Q: The target is a HicB-like antitoxin of toxin-antitoxin system domain-containing protein.

Target sequence: MQQLNIKVEIFKEDDIYVALCPSLNVSSFGETIEEAKKSLVEALEIFIEECSEMGTLDQVLEESGFTRDNQTWKPRETVIEERVALAI

Starting minibinder: MYLDDLPEEVQEIVRDALADVGYVIDEDVPNFYNVIDLENGKILVFIAFRVEGDPEGRVYKAFLEVDLNEKTARVERLRRIR

The two are predicted to dock like this:
Amino acid sequence: MQQLNIKVEIFKEDDIYVALCPSLNVSSFGETIEEAKKSLVEALEIFIEECSEMGTLDQVLEESGFTRDNQTWKPRETVIEERVALAI
Amino acid sequence: MYLDDLPEEVQEIVRDALADVGYVIDEDVPNFYNVIDLENGKILVFIAFRVEGDPEGRVYKAFLEVDLNEKTARVERLRRIR
Repeated sequence: MQQLNIKVEIFKEDDIYVALCPSLNVSSFGETIEEAKKSLVEALEIFIEECSEMGTLDQVLEESGFTRDNQTWKPRETVIEERVALAI
Repeated sequence: MYLDDLPEEVQEIVRDALADVGYVIDEDVPNFYNVIDLENGKILVFIAFRVEGDPEGRVYKAFLEVDLNEKTARVERLRRIR
């Protein structure tokens, strides 16, 4: 049985919370942090199921930077996170 | 994000699919949307919406798998959230 490990980022936008899986660019929302996370998991489950049905899951995960270690897909490691200002 | 941010064809597909399962979106109030590309002409659409004419103002969340080639959608996970 395979597992998929993901990173989750939570943002507050106005009066709602947004949960994002950056590696797959899947997001969802809720009135609480827990609802936003639950909704993101539901979205990811649907996303994974559809990719599996199309036979594209492994390719999608590899193109999204995931690597497989035994029975677990893991996201790419973040080495540094920095803020860079650009004039526009 | 709002329903108006999607191409009009996709908006119509989403409205029709929800109406087919008994939920007519109240388009006079804001709705939250997000879209995920599933490849092969399919997208996953997220929406939070109110139903037209609902005096209780209940809010629902739904996930729809939209097939852009067939111009159809399937409602996946629909539930009341408020």

All structures and outcomes here are computed predictions, not measurements.

True or false: the swap D37F weakens the binder's predicted hold on the target.

A: True, it weakens. D37, on the binder's first strand, only grazes target F47. With phenylalanine there, the binder has no reliable placement on the target. So slight a starting contact doesn't explain the loss. The starting design remains the running best.

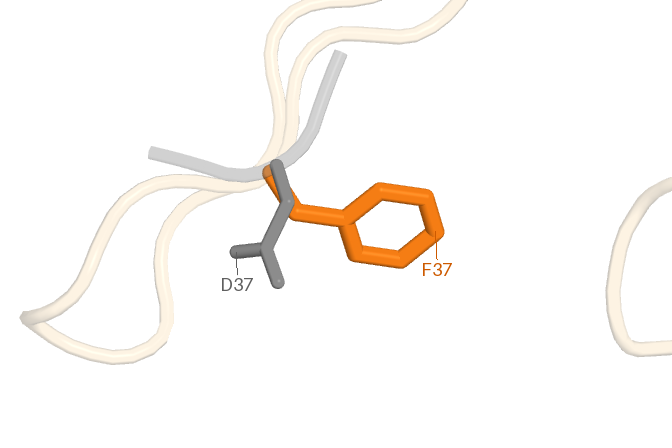
D37F, with the old side chain gray and the new one orange; target residues are blue in close-ups, but none is near enough to appear here. The close-ups each come from a single predicted structure, whose polar contacts are dashed; the text counts only contacts that most of the models share.

Q: Describe the change in predicted affinity from N34L with R79E.

A: Predicted affinity falls, and the pose becomes uncertain. Binder N34 hydrogen-bonds to target S27, which leucine's side chain cannot do. Binder R79, on the fourth strand, forms salt bridges with target E35 and E42, which would likely repel a glutamate. Either swap could be responsible, and neither is kept.

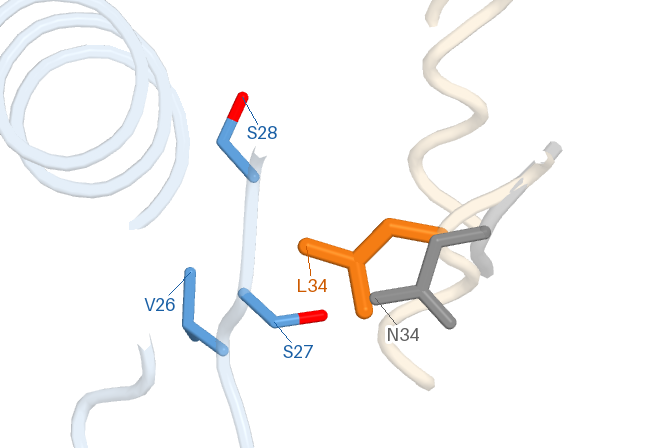
N34L laid onto the earlier pose, beside target V26, S27 and S28.

Q: Does I36S with L44K reduce binding?

A: Yes, it is predicted to. Binder I36 rests against target V26 and F47, while L44, on the second strand, meets target I46. The new design has no dependable pose. Putting a small polar group and a charge against that hydrophobic patch plausibly costs packing, so the start stays ahead.

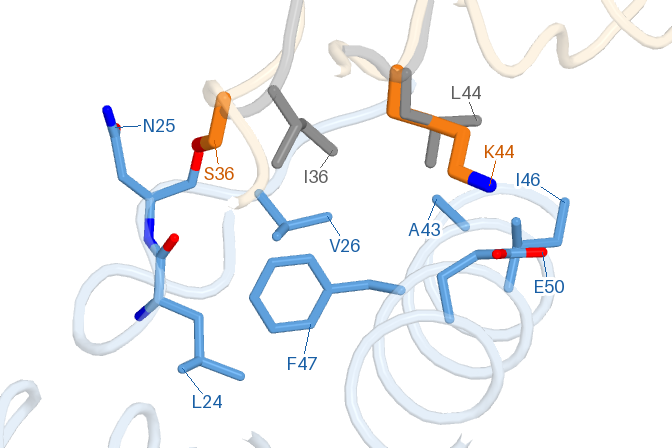
I36S and L44K laid onto the earlier pose, near target V26, A43, I46 and F47.

Q: Tell me whether L44F with F46Y affects binding.

A: It seems to: modelled binding weakens, and the pair is dropped. On the binder's second strand, L44 touches target I46, and F46 lies against target S28 and A43. Both replacements are bulkier and might crowd the interface, but the resulting complex is too uncertain to show that.

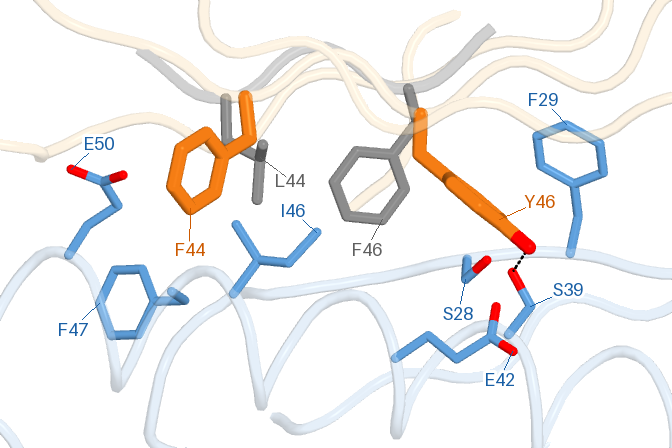
L44F and F46Y, with target residues including S28, F29, I46 and F47.

Q: Is the effect of F46L with R77E on affinity positive, negative, or null?

A: Negative, by prediction, with no convincing bound arrangement. Leucine replaces the ring beside target S28 and A43. Binder R77, on the fourth strand, pairs with target E45 and leans on I46, so reversing its charge may repel that acidic helix. The two effects can't be separated, and neither swap stays.

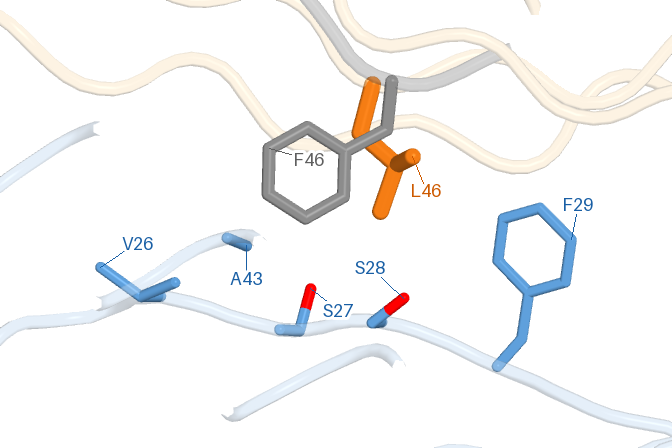
F46L, with target V26, S27, S28, F29 and A43.

Q: What is the expected binding outcome of R77F with R82H?

A: Probably diminished binding, so the start is still the running best. Binder R77 forms a salt bridge with target E45, and the terminal R82 forms one with target E31. Their replacements leave the pose unresolved. Phenylalanine is neutral and histidine mostly so, which suggests lost attraction to an acidic surface.

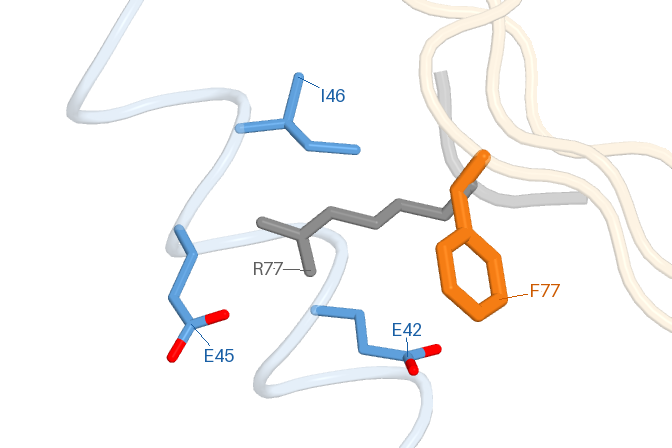
R77F laid onto the earlier pose, beside target E42, E45 and I46.

Q: True or false: R74V with E76R makes this a weaker binder.

A: False, it is predicted to become stronger. On the binder's fourth strand, V74 gives up the arginine's salt bridge to target E50 and makes no lasting contact. But E76, which sits near the like charge of E50, becomes an arginine that lies against target I46 and pairs with E49. Relief of repulsion may outweigh the lost bridge. Binder N34 and R79 also gain packing on target F29 and K38, respectively. This design becomes the running best.

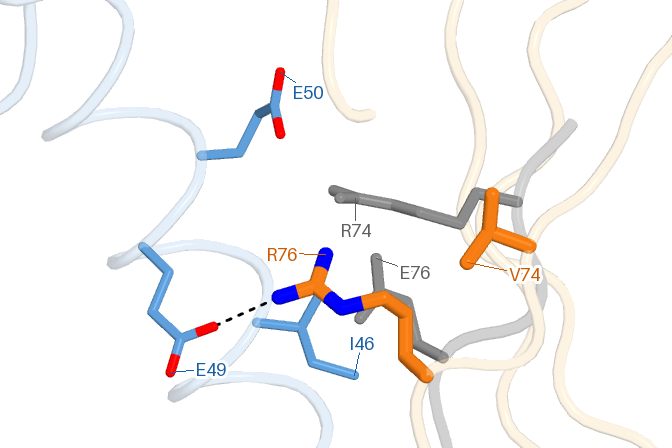
R74V and E76R, with target I46, E49 and E50.

Q: Describe what F63Q does to predicted affinity.

A: Predicted affinity falls sharply. F63, on the binder's third strand, nestles against S39, E42, A43 and I46 of the target helix. With glutamine, no trustworthy pose emerges. A flexible polar side chain probably cannot replace the broad surface of an aromatic ring, and F63 stays.

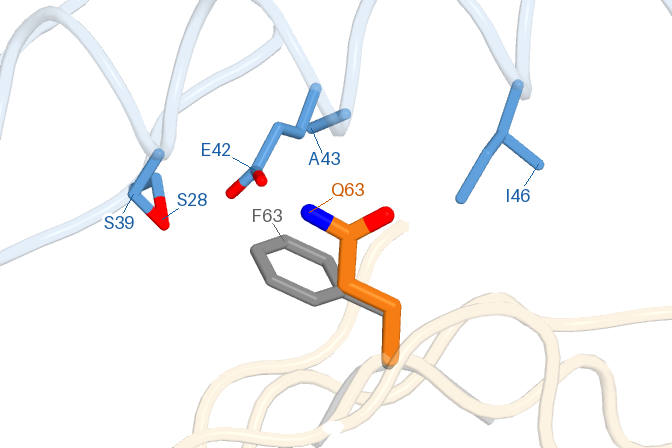
F63Q laid onto the earlier pose, among target S28, S39, E42, A43 and I46.

Q: Does K42S reduce binding to the target?

A: Yes, and the predicted loss is large. In the running best, binder K42 reaches from a loop to form a salt bridge with target E50. Serine is short and uncharged, and the design can no longer be placed with confidence. That suggests the positive charge matters here, and K42 is retained.

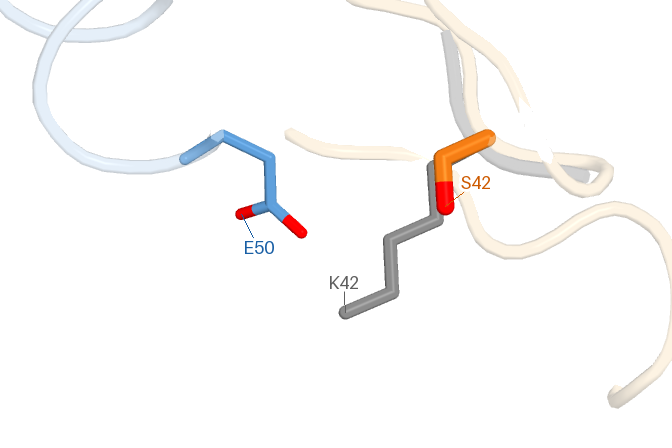
K42S laid onto the earlier pose, beside target E50.

Q: Tell me whether F32R with E39K affects binding.

A: It seems to: computed binding improves, though the contacts don't show why. On the binder's first strand, R32 lies against target I16 and F29 just as phenylalanine does. Loop position 39 only brushes target M54 either way, and binder R77 loses its packing on target I46. Both swaps make the binder more positive, which may suit this acidic target. Both join the running best.

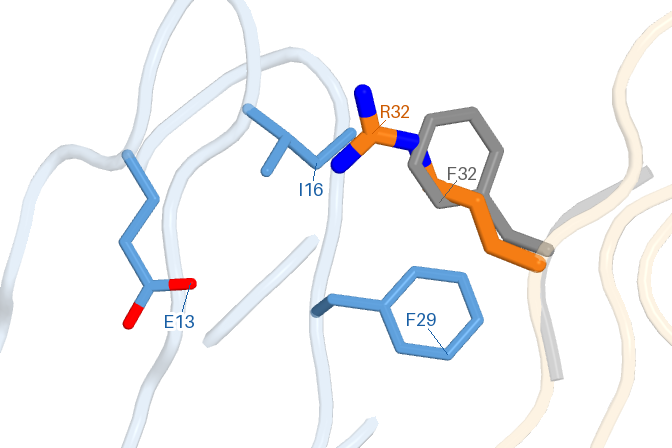
F32R, with target E13, I16 and F29.

Q: Is the effect of F46E on affinity positive, negative, or null?

A: Strongly positive in the prediction. In the running best, binder F46 sits against S28 and F29 on a target strand. Glutamate keeps that packing and adds hydrogen bonds to S28 and the backbone of F29. Satisfying those polar groups, which a phenyl ring cannot do, probably explains why an acid works here despite the target's negative charge.

Elsewhere, binder K39 gains contact with target F47, R77 regains target I46, and R79 hydrogen-bonds to target S39, while binder M1 leaves target V18. F46E is carried forward.

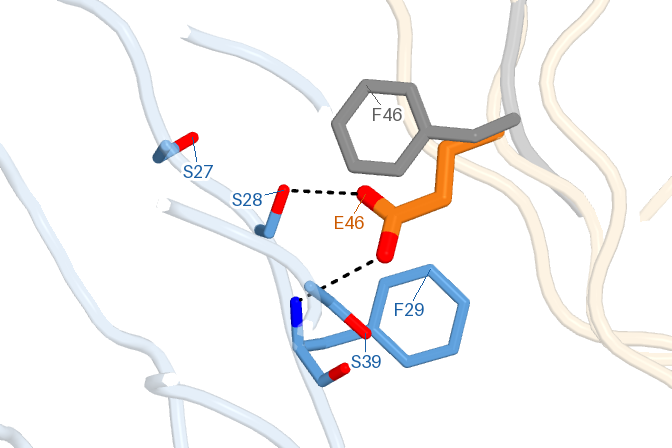
F46E, with target S27, S28, F29 and S39.

Q: What is the expected binding outcome of K61Y?

A: Probably much diminished binding. K61, on the binder's third strand, hydrogen-bonds to the target's F29 backbone and S39, and pairs with E35. Tyrosine still touches F29 and hydrogen-bonds to target S28 and S39, but loses the backbone bond and the salt bridge. Binder R79 also loses its bridge to E35 and its packing on target K38 and E42. The lysine's charged tip seems hard to replace, and it stays.

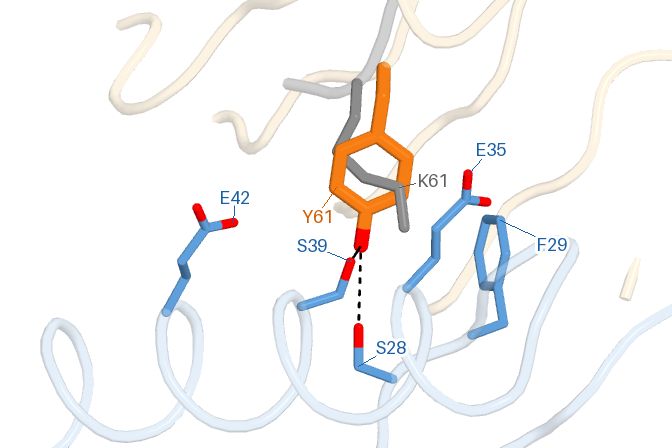
K61Y, with target S28, F29, E35, S39 and E42.

Q: True or false: R76K makes this a weaker binder.

A: False; predicted binding barely shifts. Lysine keeps the contact with target I46 but lacks the salt bridges that R76 now makes with target E49 and E50. Avoiding a negative charge at this position may therefore matter more than those particular bridges. The running best keeps R76.

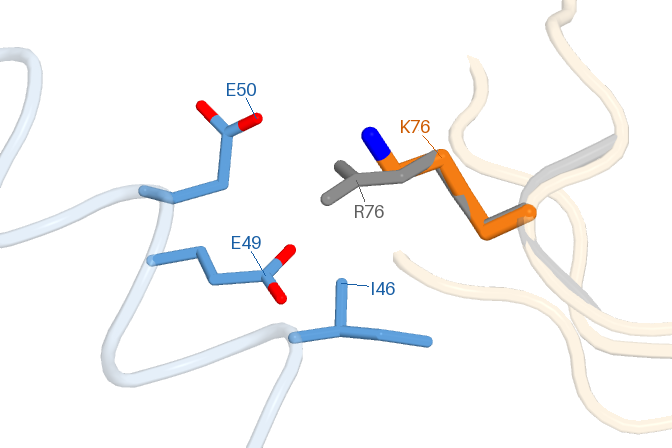
R76K, with target I46, E49 and E50.

Q: Describe the change in predicted affinity from A48Q.

A: Predicted affinity holds steady. A48, on the binder's second strand, touches target F29. Glutamine does too, and adds a hydrogen bond to target E31, while binder R79 loses packing on target E42. A new hydrogen bond may gain little when it replaces bonds to water. The swap is not adopted.

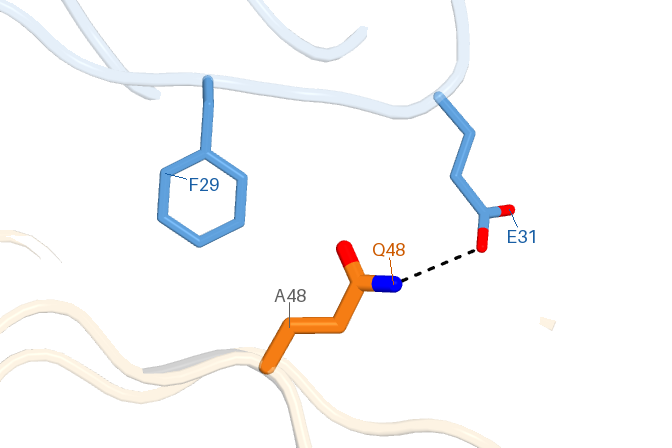
A48Q, with target F29 and E31.

Q: Does I47L with F63Y reduce binding?

A: No, modelled binding holds. Binder I47, on the second strand, hardly reaches target F29, and leucine makes no consistent contact. Y63 preserves the ring's packing against target S39, E42, A43 and I46, and adds hydrogen bonds to S39 and E42. Alongside F63Q, this points to the ring as the useful feature. The running best is unchanged.

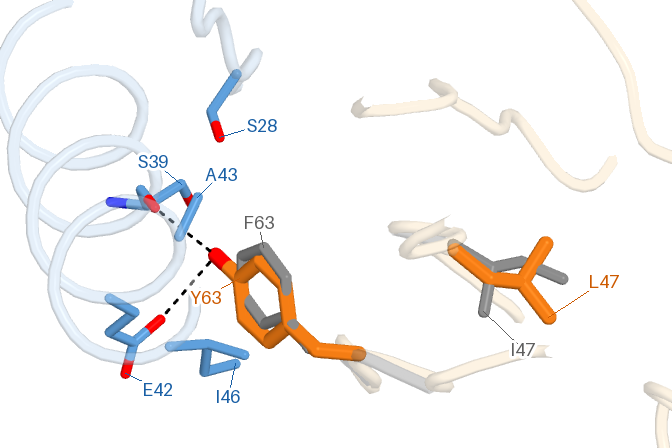
I47L and F63Y, with target S28, S39, E42, A43 and I46.

Q: Tell me whether R32F with K61L affects binding.

A: It seems to: predicted binding weakens. In the running best, binder R32 pairs with target D15 as well as touching I16 and F29; phenylalanine retains only F29. L61 also touches F29 but gives up the lysine's hydrogen bonds and its bridge to target E35. Binder E46 loses its bond to the F29 backbone too. The thinner polar network is a likely cause, though neither swap can be singled out. Both are set aside.

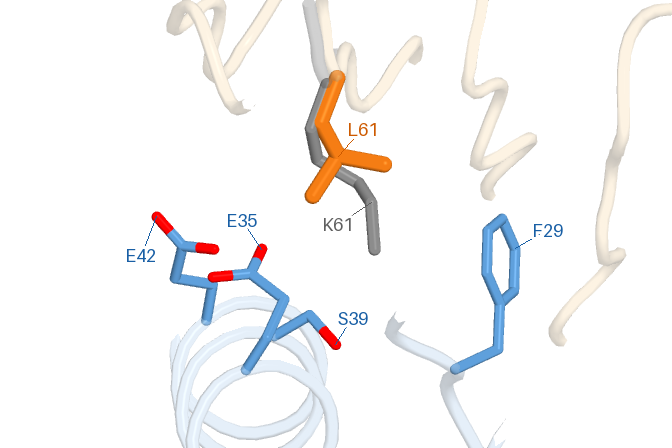
K61L, with target F29, E35, S39 and E42.

Q: Is the effect of E65V on affinity positive, negative, or null?

A: Null, as computed. E65, on the binder's third strand, lies against target E50 despite their like charges. Valine keeps the contact without the repulsion. However, binder N40 loses a hydrogen bond to E50, and binder K39 and R79 lose packing on target F47 and E42, respectively. These changes may cancel, and E65 stays.

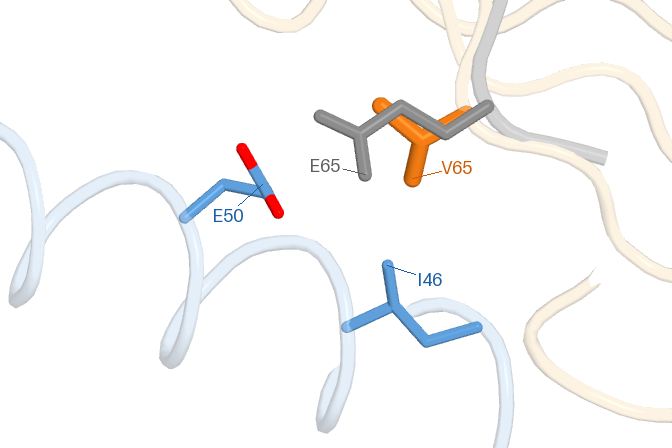
E65V, with target I46 and E50.

Q: What is the expected binding outcome of R32V with R79Y?

A: Probably diminished binding. Binder V32 keeps target F29 but loses D15 and I16. Y79 only skims target S39 and E42, whereas arginine bridges to E35 and E42 and hydrogen-bonds to S39. Binder E46 also loses its backbone bond, and K61 its salt bridge. New bridges from binder R77 to target E42 and binder R82 to target E35 apparently don't compensate. Neither swap is kept.

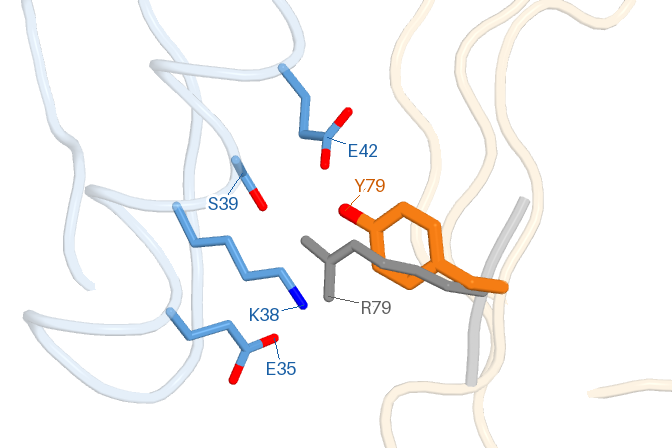
R79Y, with target E35, K38, S39 and E42.

Q: True or false: I36M with E46K makes this a weaker binder.

A: True, it is predicted to become far weaker. Binder M36 keeps the contact with target V26 and adds F47. K46 bonds to the backbone of target S27, abandoning glutamate's bonds to S28 and F29. Binder N34 loses its own bond to that S27 backbone, and binder K39 and E65 lose packing. Disruption around position 46 looks the likelier cause, although methionine is not tested alone. The running best stands.

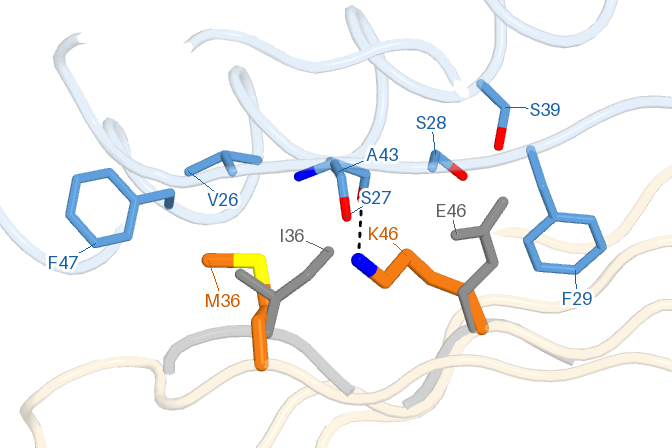
I36M and E46K, with target residues including V26, S27, S28, F29 and F47.

Q: Which design comes out best overall?

A: The one carrying F32R, E39K, F46E, R74V and E76R. It is predicted to bind far better than the start, with a confidently modelled interface.

Its sequence: MYLDDLPEEVQEIVRDALADVGYVIDEDVPNRYNVIDLKNGKILVEIAFRVEGDPEGRVYKAFLEVDLNEKTAVVRRLRRIR

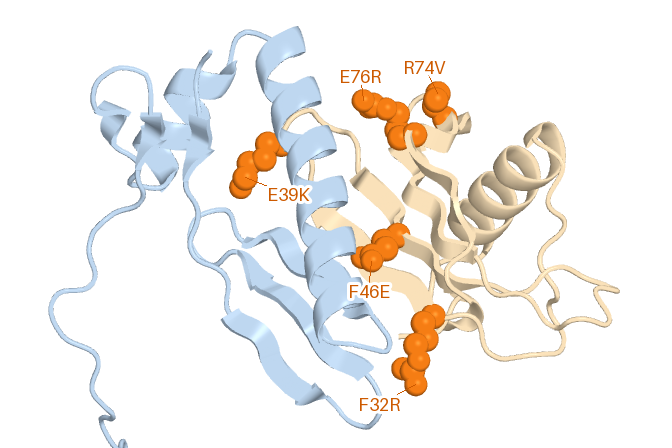
The whole final complex, with the target pale blue, the binder pale orange and the side chains that differ from the start as orange spheres.

Q: What does this target want from a binder?

A: The predictions favor a polar center facing the target's S27 to F29 strand: glutamate at binder position 46 and lysine at 61, both bonding to the F29 backbone, with binder N34 alongside. Against the target helix they favor an aromatic ring at 63, either phenylalanine or tyrosine. Hydrophobic binder residues I36 and L44 cover target V26, A43 and I46, though the evidence for them, as for N34, comes only from paired swaps.

Around that center, the predictions favor positive side chains facing the target's acids. Binder K42 has the clearest support, arginine and lysine serve about equally at 76, and paired swaps point toward arginines at 32, 77 and 79.

They disfavor removing the ring at 63 or the lysines at 42 and 61. Designs with acids at 77 or 79, polar residues at both 36 and 44, or lysine at 46 also fare worse. Extra hydrogen bonds from 48 or 63 bring no clear predicted gain, so a new contact is best judged by what it does to the network around it.